The target is a phosphatase.

Target sequence: MRVGIDLDGVCYNFADSFIHYITGIDHKYNIPKYDGEVDKWHFYRDWGMTDEEFVKHCHNGADDMIIFRQGGQRDNAAEAIDFMRAFGNTIHIVTDRSFGTTPESSEDNTRWWLFSHGIHYDTLTFSADKTSVETDVFIEDKLENYDALVAAGVDCYLVDRPWNQDDTKYRKRVRSIQQFATLVGCMSI

Starting minibinder sequence: KDYNLTDEEDEIFLRLGRHWMREVARTGEPLSFADYLRAAARSGARRSRRRRRDARRLVRRLL

Predicted structure:
């Protein structure tokens, strides 16, 4: 099967990398202490940070080789991906990363992180449109992207995160990419 | 399909999956996970009793 995988919120801890970047510069923000995870999609708004300031910091953090290099790997994603590949599946990473002065800032930092963390993939695509790559099964953390993938006929799974607990309709959920890998293994056996 | 695995079945699947991947790496020979599970389910080795029981469970559930 063609396996689609998102990075931020699935394999990569962006919020931790961004907090690390902000605390390493001279800043005016009032950053709360989080218990393991940020509590909402726009977590920075509670800090007194505007959306415009957030975007500017993301551009600077990408150019400084921090926000897409220094984040932790979630849920031992490299192992889960290698497990799915062992069944003969192909791995298609699709990520919405465009920060920096040039596209190369986000793209080169992303490739470096994937290599450094031993994440093996068949394709890497930089796109906000997750349906732009043909996949059979996909793991996502964002409700909007999940709903778009399902509408396109993709067998999509939503990884449980604090920012995606909307229950207004049924969505297929996994606890982690490790559980997703088990499901992919069952489909491939 | 919806593969409704329990949390226990997920953990068993991952644990046996890790053993399978180590075996493929050790031998360098192609071995399907289905064939690995069938072989582990038939193992007579005393120290593999838990692995044999878990493999039999997955064979019945999935194969």
């Amino acid at each position: 099967m063609r396996v689609g995988i998102d990075l931020d919120g699935v394999c990569y801890n962006f919020a931790d990398s961004f907090i690390h970047y902000i605390t390493g510069i001279d800043h005016k923000y009032n950053i709360p202490k989080y218990d393991g995870e940020v509590d909402k999609w726009h977590f920075y708004r509670d800090w007194g940070m505007t959306d415009e300031e957030f975007v500017k910091h993301c551009h600077n953090g990408a150019d400084d080789m921090i926000i897409f290099r220094q984040g932790g790997q979630r849920d031992n994603a490299a192992e889960a991906i290698d497990f799915m590949r062992a069944f003969g599946n192909t791995i298609h990473i699709v990520t919405d990363r465009s920060f920096g002065t040039t596209p190369e800032s986000s793209e080169d930092n992303t490739r470096w992180w994937l290599f450094s963390h031993g994440i093996h993939y068949d394709t890497l695509t930089f796109s906000a449109d997750k349906t732009s790559v043909e996949t059979d099964v996909f793991i996502e953390d964002k409700l909007e992207n999940y709903d778009a993938l399902v509408a396109a006929g993709v067998d999509c799974y939503l990884v449980d995160r604090p920012w995606n607990q909307d229950d207004t309709k049924y969505r297929k959920r996994v606890r982690s990419i490790q559980q997703f890998a088990t499901l992919v293994g069952c489909m491939s056996i | 399909k919806d593969y409704n695995l329990t949390d226990e079945e997920d953990e068993i699947f991952l644990r046996l999956g890790r053993h399978w991947m180590r075996e493929v790496a050790r031998t360098g020979e192609p071995l399907s996970f289905a064939d690995y599970l069938r072989a582990a389910a038939r193992s007579g080795a005393r120290r593999s009793r838990r692995r044999r029981r878990d493999a039999r469970r997955l064979v019945r559930r999935l194969l």

Every structure and binding outcome here is a computed prediction, with no experiment behind it.

The first variant is F33L, in the binder's second helix, where Phe33 rests against the target's Phe87. For binding, the mutation is predicted to be harmful. Leucine still reaches Phe87, but the binder's Trp20 loses the target's Phe83, and its Leu63 loses Ile189. The larger aromatic ring may help seat the surrounding hydrophobic residues. Phe33 stays.

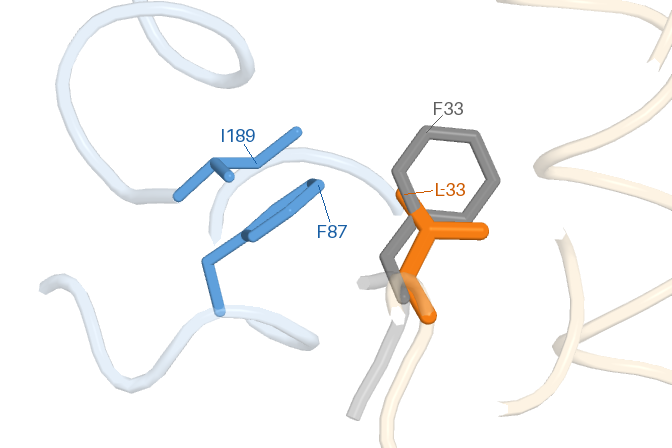
F33L beside the target's Phe87 and Ile189, with the old side chain in gray, the new one in orange and target residues in blue. The close-ups each come from a single predicted structure, whose polar contacts are dashed; the text goes by what most predictions agree on, which may be fewer bonds.

Next door, A34W replaces an alanine that only grazes the target's Ile189. The mutation leaves predicted binding about as it is. Tryptophan lies against the target's Phe87, Gly185, Cys186 and Ile189 and hydrogen-bonds to Ser188, while the binder's Leu5 and Met21 lose touch with Cys186 and Asp82, respectively. Those losses may offset the gain, and the mutation is not kept.

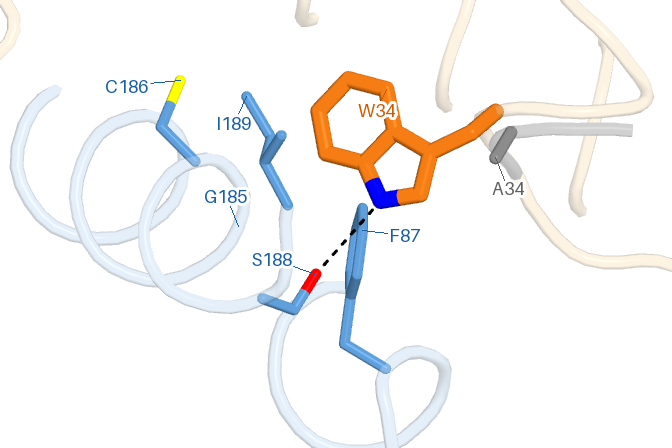
A34W with the target's Phe87, Gly185, Cys186, Ser188 and Ile189.

L5V shortens a leucine in the binder's opening loop that touches the target's Cys186. Modelled binding moves downward relative to the parent sequence, the best design so far. Valine meets the target's Thr182 instead, so its short, branched side chain may seat the loop less favorably. Leu5 stays.

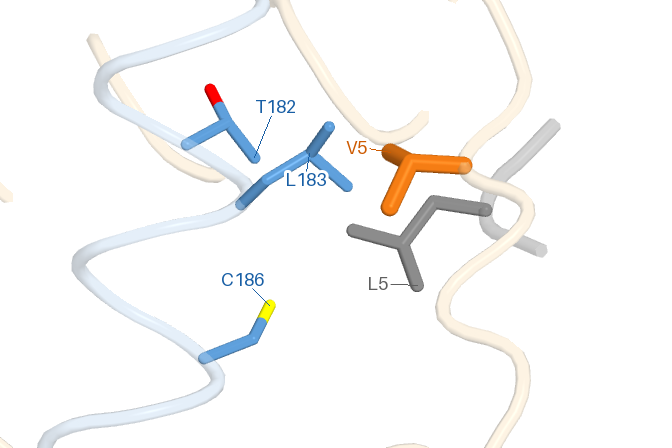
L5V near the target's Thr182, Leu183 and Cys186.

N4T changes a loop asparagine with no steady partner on the target. Predicted affinity comes out about level. Threonine merely brushes the target's Leu183, probably too lightly to matter, and the parent sequence is unchanged.

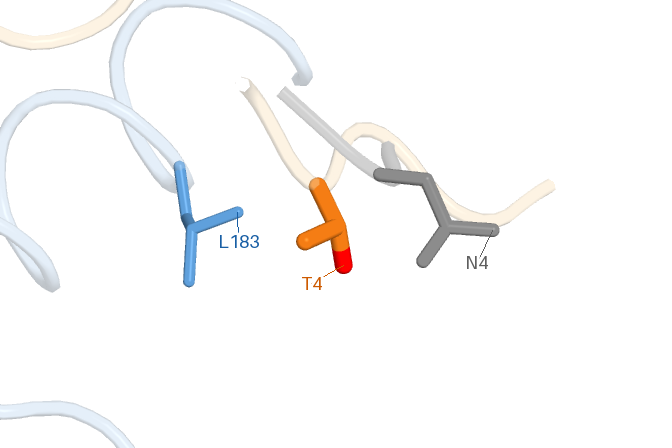
N4T beside the target's Leu183.

In the binder's first helix, D10T replaces an aspartate that forms a salt bridge with the target's Arg175. The mutation is predicted to benefit binding. Threonine gives up the bridge and settles against the target's Gln179 and Thr182. Elsewhere, the binder's Tyr3 gains a hydrogen bond to the backbone of Cys186 and its Leu14 reaches Gln178, though its Met21 loses Asp82. A compact, partly nonpolar side chain seems to suit this spot better than a charge. D10T joins the parent sequence.

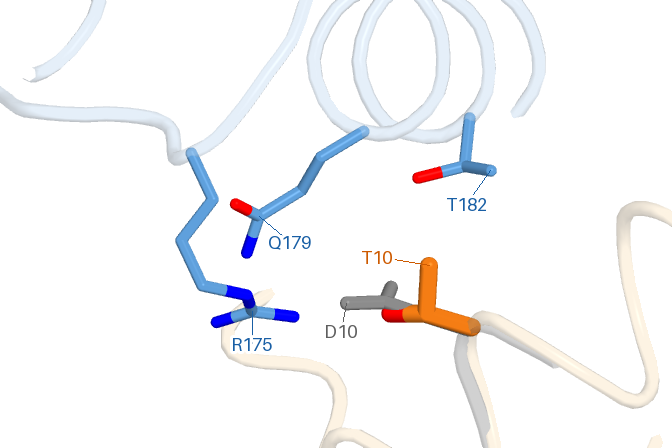
D10T with the target's Arg175, Gln179 and Thr182.

The next variant combines L14Q, M21R and R46D. The binder's Leu14 sits against the target's Phe83, Gln178 and Thr182, its Met21 against Phe83 and Ala86, and its Arg46 has no lasting contact. Together, the mutations weaken predicted binding. Gln14 hydrogen-bonds to the target's Thr182 and the backbone of Gln178, Arg21 leans on the target's Asp82 and Ala86, and Asp46 stays out of the interface. Neither position 14 nor 21 now covers Phe83, a plausible cost, although no single mutation can be blamed. All three are dropped.

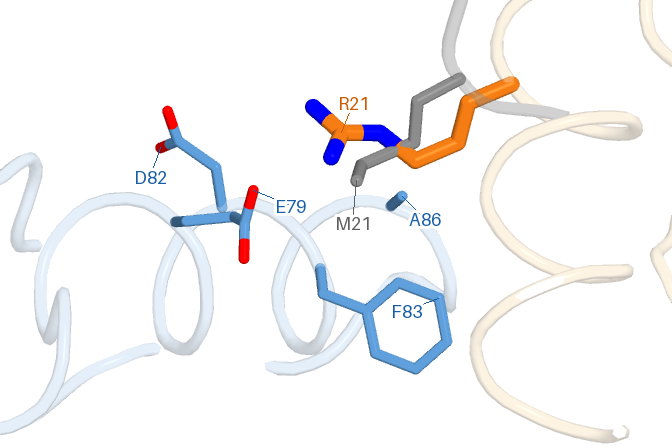
M21R with the target's Glu79, Asp82, Phe83 and Ala86.

W20H swaps out a first-helix tryptophan that spans the target's Phe83, Ala86 and Phe87. Computed binding falls far below that of the parent sequence. No reliable bound arrangement emerges, so there are no new contacts to inspect. Histidine is probably too small and polar to cover this hydrophobic patch, and Trp20 stays.

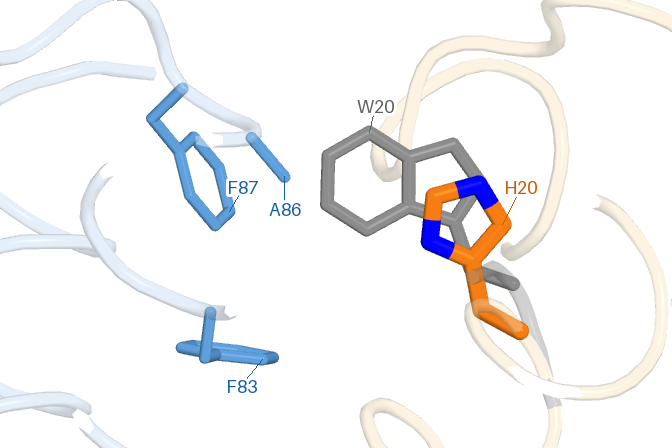
W20H with the target's Phe83, Ala86 and Phe87.

Y3F removes the hydroxyl from a loop tyrosine that touches the target's Cys186 and Met187 and hydrogen-bonds to the Cys186 backbone. The affinity prediction is essentially flat. Phenylalanine keeps the packing without the hydrogen bond, which suggests that the bond adds little. The parent sequence keeps tyrosine.

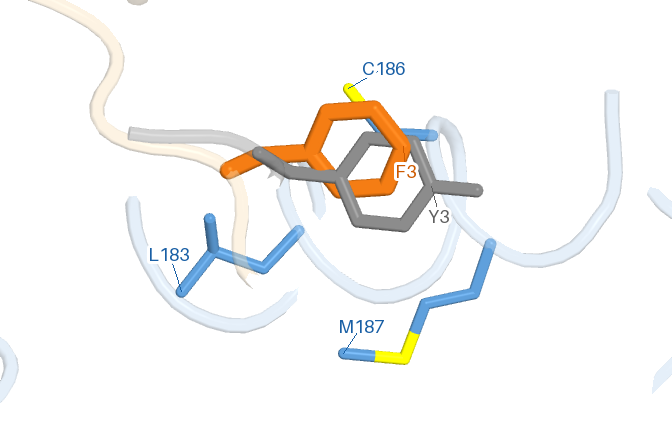
Y3F near the target's Leu183, Cys186 and Met187.

A34W returns, now alongside Thr10, again replacing an alanine that just brushes the target's Ile189. This time it is predicted to help binding. Tryptophan makes the same contacts as before, covering the target's Phe87, Gly185, Cys186 and Ile189 and hydrogen-bonding to Ser188.

The binder's opening loop responds differently, however. Its Tyr3 trades the target's Met187 and the Cys186 hydrogen bond for Ile189, while its Asn4 and Leu5 backbone gain hydrogen bonds to the target's Gln179 and Arg175, respectively. The value of a large side chain apparently depends on how the rest of the binder settles. A34W is carried forward.

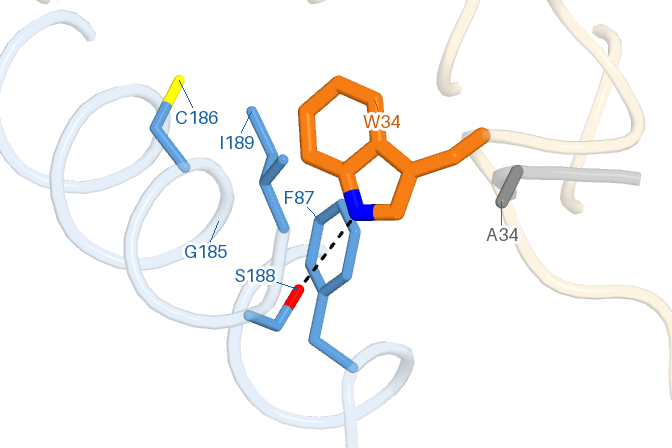
A34W among the target's Phe87, Gly185, Cys186, Ser188 and Ile189.

T10E puts an acid back at binder position 10, where threonine now touches the target's Gln178 and Gln179. The mutation weakens modelled binding. Glutamate forms a salt bridge with the target's Arg175 and still touches Gln179, but the opening loop loses its newly gained contacts. The bridge apparently does not make up for disturbing the loop, so Thr10 stays.

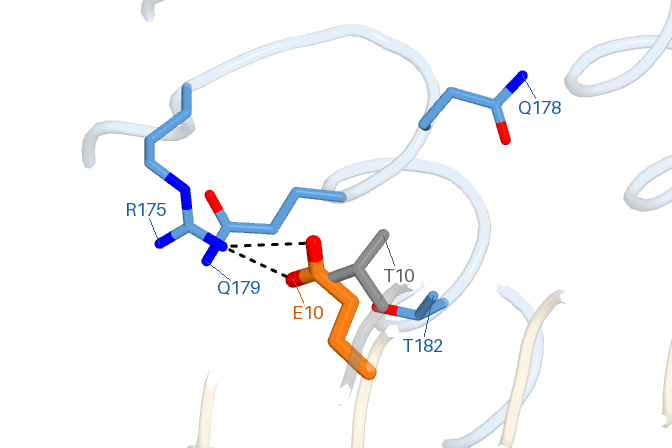
T10E with the target's Arg175, Gln178, Gln179 and Thr182.

M21K places a positive charge where the binder's methionine lies against the target's Phe83 and Ala86. Predicted binding moves neither up nor down to any real extent. Lysine only skims the target's Asp82 and Phe83, suggesting that methionine's packing is not essential. The mutation is not adopted.

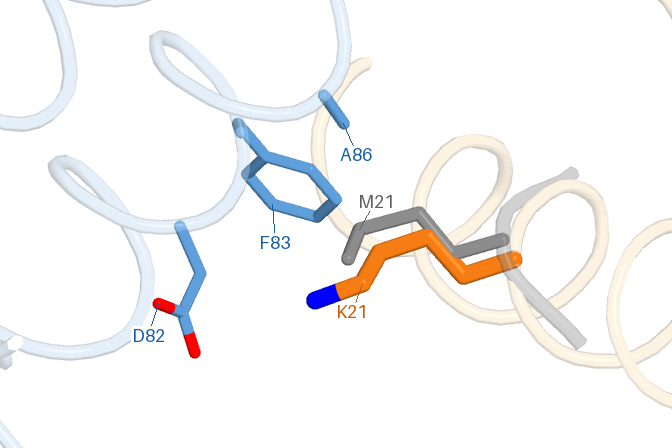
M21K near the target's Asp82, Phe83 and Ala86.

T10S takes a methyl group from the threonine that meets the target's Gln178 and Gln179. Predicted affinity drops sharply. Serine hardly reaches the target's Thr182, and the binder's Asn4 and Leu5 lose their hydrogen bonds to the target. Threonine's methyl probably supplies a snug fit that also positions the loop. Thr10 is retained.

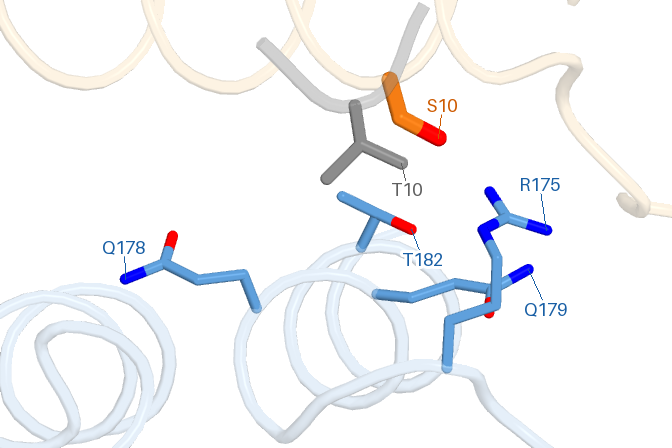
T10S with the target's Arg175, Gln178, Gln179 and Thr182.

L5D changes the loop leucine that now touches the target's Thr182 and hydrogen-bonds through its backbone to Arg175 and Gln179. The predicted effect on binding is negligible. Aspartate keeps the backbone bond to Arg175, adds a salt bridge to it, and both touches and hydrogen-bonds to Gln179. Meanwhile, the binder's Tyr3 leaves the target's Cys186 and Ile189 for Asp160 and Arg173. New polar contacts seem to balance lost packing, and the parent sequence keeps Leu5.

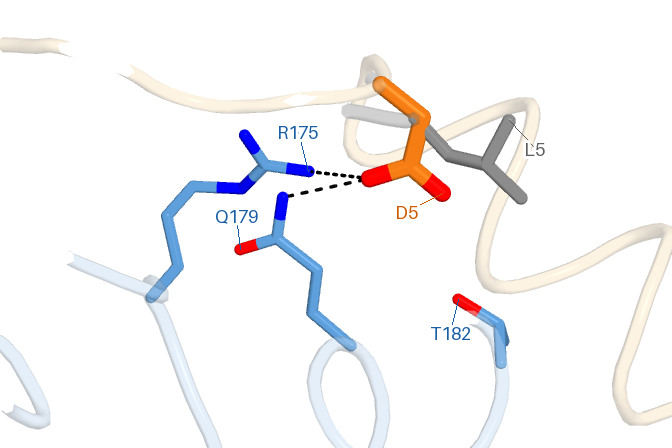
L5D beside the target's Arg175, Gln179 and Thr182.

L14T alters the first-helix leucine nestled against the target's Phe83, Gln178 and Thr182. It greatly weakens predicted binding, leaving no trustworthy placement for the binder. Threonine is shorter, more polar and less favorable in a helix. This position probably needs hydrophobic reach toward Phe83, which would also fit the earlier variant containing L14Q. Leu14 stays.

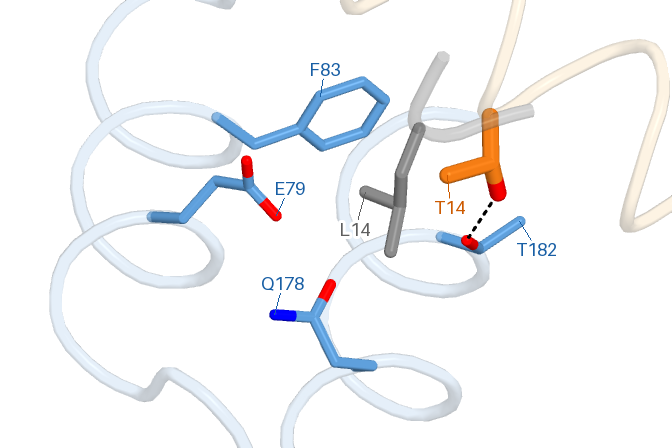
L14T with the target's Glu79, Phe83, Gln178 and Thr182.

T10Y puts an aromatic ring in place of the threonine beside the target's Gln178 and Gln179. Modelled binding moves steeply downward. Tyrosine finds the target's Gln179, Thr182 and Leu183, but the hydrogen bonds from the binder's Asn4 and Leu5 disappear. As with serine and glutamate, the cost may lie in unsettling the loop. The parent sequence is unchanged.

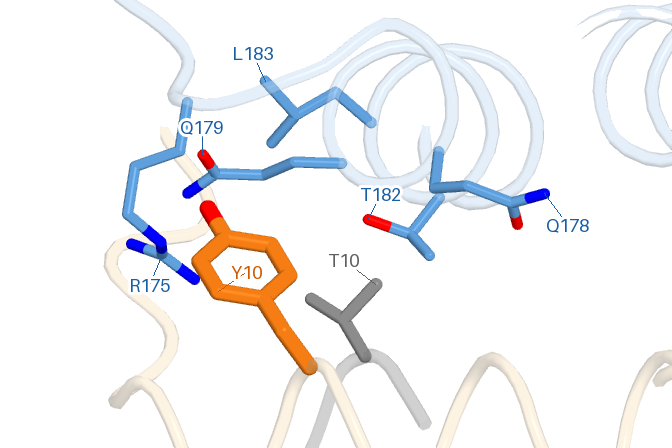
T10Y among the target's Arg175, Gln178, Gln179, Thr182 and Leu183.

Y3R, N4T and L63Y change both ends of the binder at once. Its Tyr3 touches the target's Cys186 and Ile189, its Asn4 hydrogen-bonds to Gln179, and its Leu63 rests on Ile189. Expected affinity is far lower. Arg3 keeps only the target's Cys186, Thr4 grazes the target's Leu183, and Tyr63 finds no steady partner. The binder's Leu5 also loses its hold on Arg175 and Thr182. Reduced cover on Ile189 and a looser loop are plausible causes, but the mutations' effects cannot be separated. None is kept.

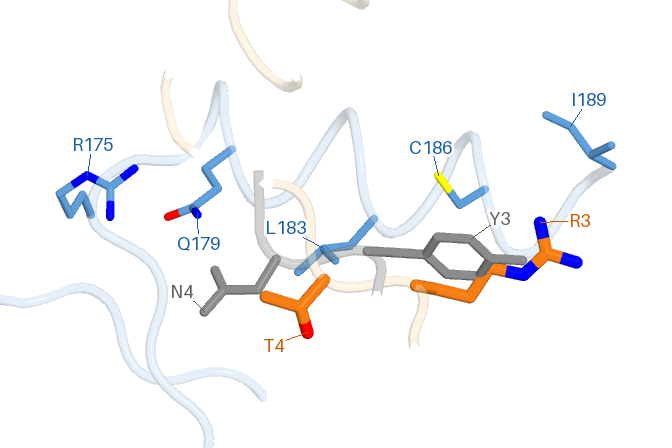
Y3R and N4T with the target's Arg175, Gln179, Leu183, Cys186 and Ile189.

D7E, F13L and M21R all lie in the binder's first helix. Its Asp7 forms a salt bridge with the target's Arg175, its Phe13 touches Thr182 and Cys186, and its Met21 touches Phe83 and Ala86. The combination is predicted to benefit binding. Glu7 preserves the bridge, Leu13 keeps the target's Thr182, and Arg21 lies against the target's Asp82 and Ala86, forming a salt bridge with Asp82.

The binder's Leu5, Thr10 and Phe33 also gain contacts with the target's Leu183, Thr182 and Phe83, respectively. The new charge pair and closer packing may both help, but no variant isolates these mutations, and Arg21 forms no such bridge in its earlier combination. All three enter the parent sequence.

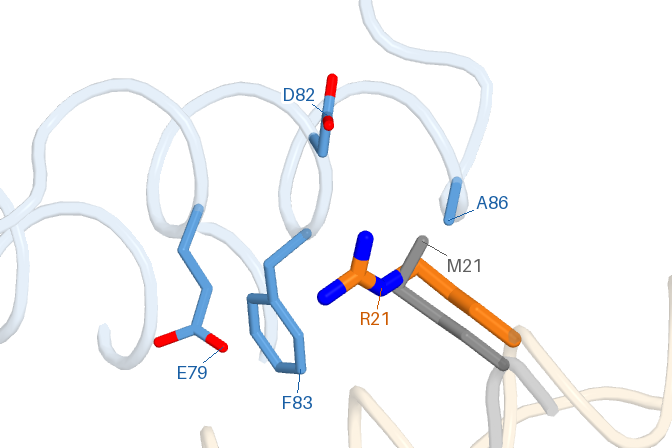
M21R beside the target's Glu79, Asp82, Phe83 and Ala86.

Another variant combines L5R, L13S and G17Y. The binder's Leu5 touches the target's Thr182 and Leu183, with backbone hydrogen bonds to Arg175 and Gln179. Its Leu13 rests on Thr182, and its Gly17 just grazes Phe83. These mutations severely weaken predicted binding, and no dependable complex emerges. Arginine may be repelled by Arg175, serine removes hydrophobic surface, and tyrosine may crowd Phe83, but without contacts these remain guesses. The variant is set aside.

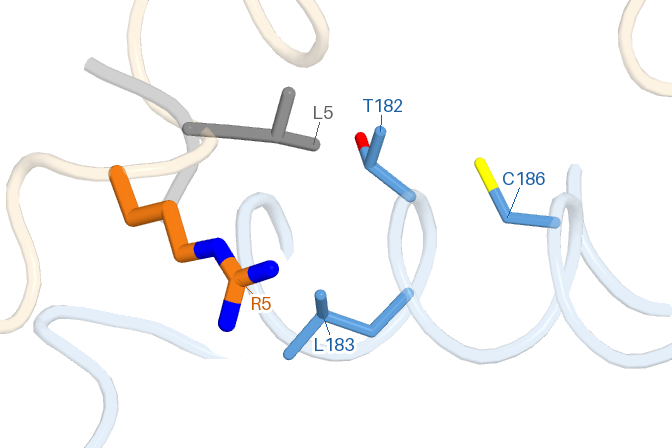
L5R near the target's Thr182, Leu183 and Cys186.

The best design overall carries D7E, D10T, F13L, M21R and A34W. It has a confidently modelled interface and is predicted to bind far better than the starting design.

Final sequence: KDYNLTEEETEILLRLGRHWRREVARTGEPLSFWDYLRAAARSGARRSRRRRRDARRLVRRLL

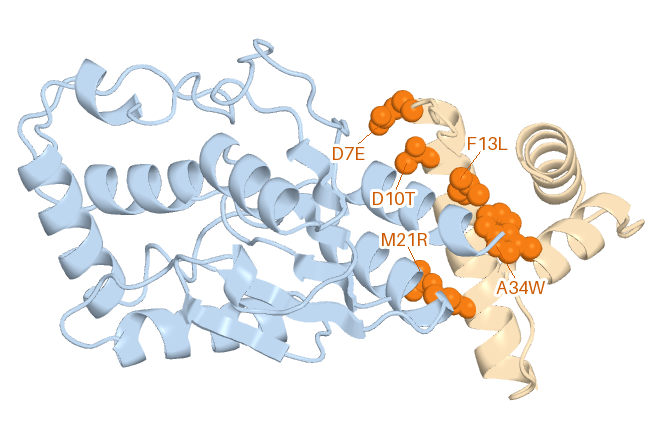
The whole final complex, with the target in pale blue, the binder in pale orange and side chains that differ from the start as orange spheres.

Against this target, the predictions favor broad hydrophobic cover over its Phe83, Ala86 and Phe87 and the nearby Cys186 and Ile189. On the binder, that means leucine at 14, tryptophan at 20 and phenylalanine at 33, with Tyr3, Leu62 and Leu63 contributing from the chain's ends. Tryptophan at 34 extends that cover and helps once Thr10 is present. Position 10 favors compact, branched threonine, which appears to let the opening loop hydrogen-bond to the target's Arg175 and Gln179.

Around this core, the best model pairs the binder's Glu7, Arg18 and Arg21 with the target's Arg175, Glu79 and Asp82, and accommodates leucine at 13. The predictions argue against smaller or more polar residues at 14 and 20, leucine at 33, valine at 5, and an acid, serine or tyrosine at 10. They favor added contacts that leave the hydrophobic core and the loop's backbone hydrogen bonds in place.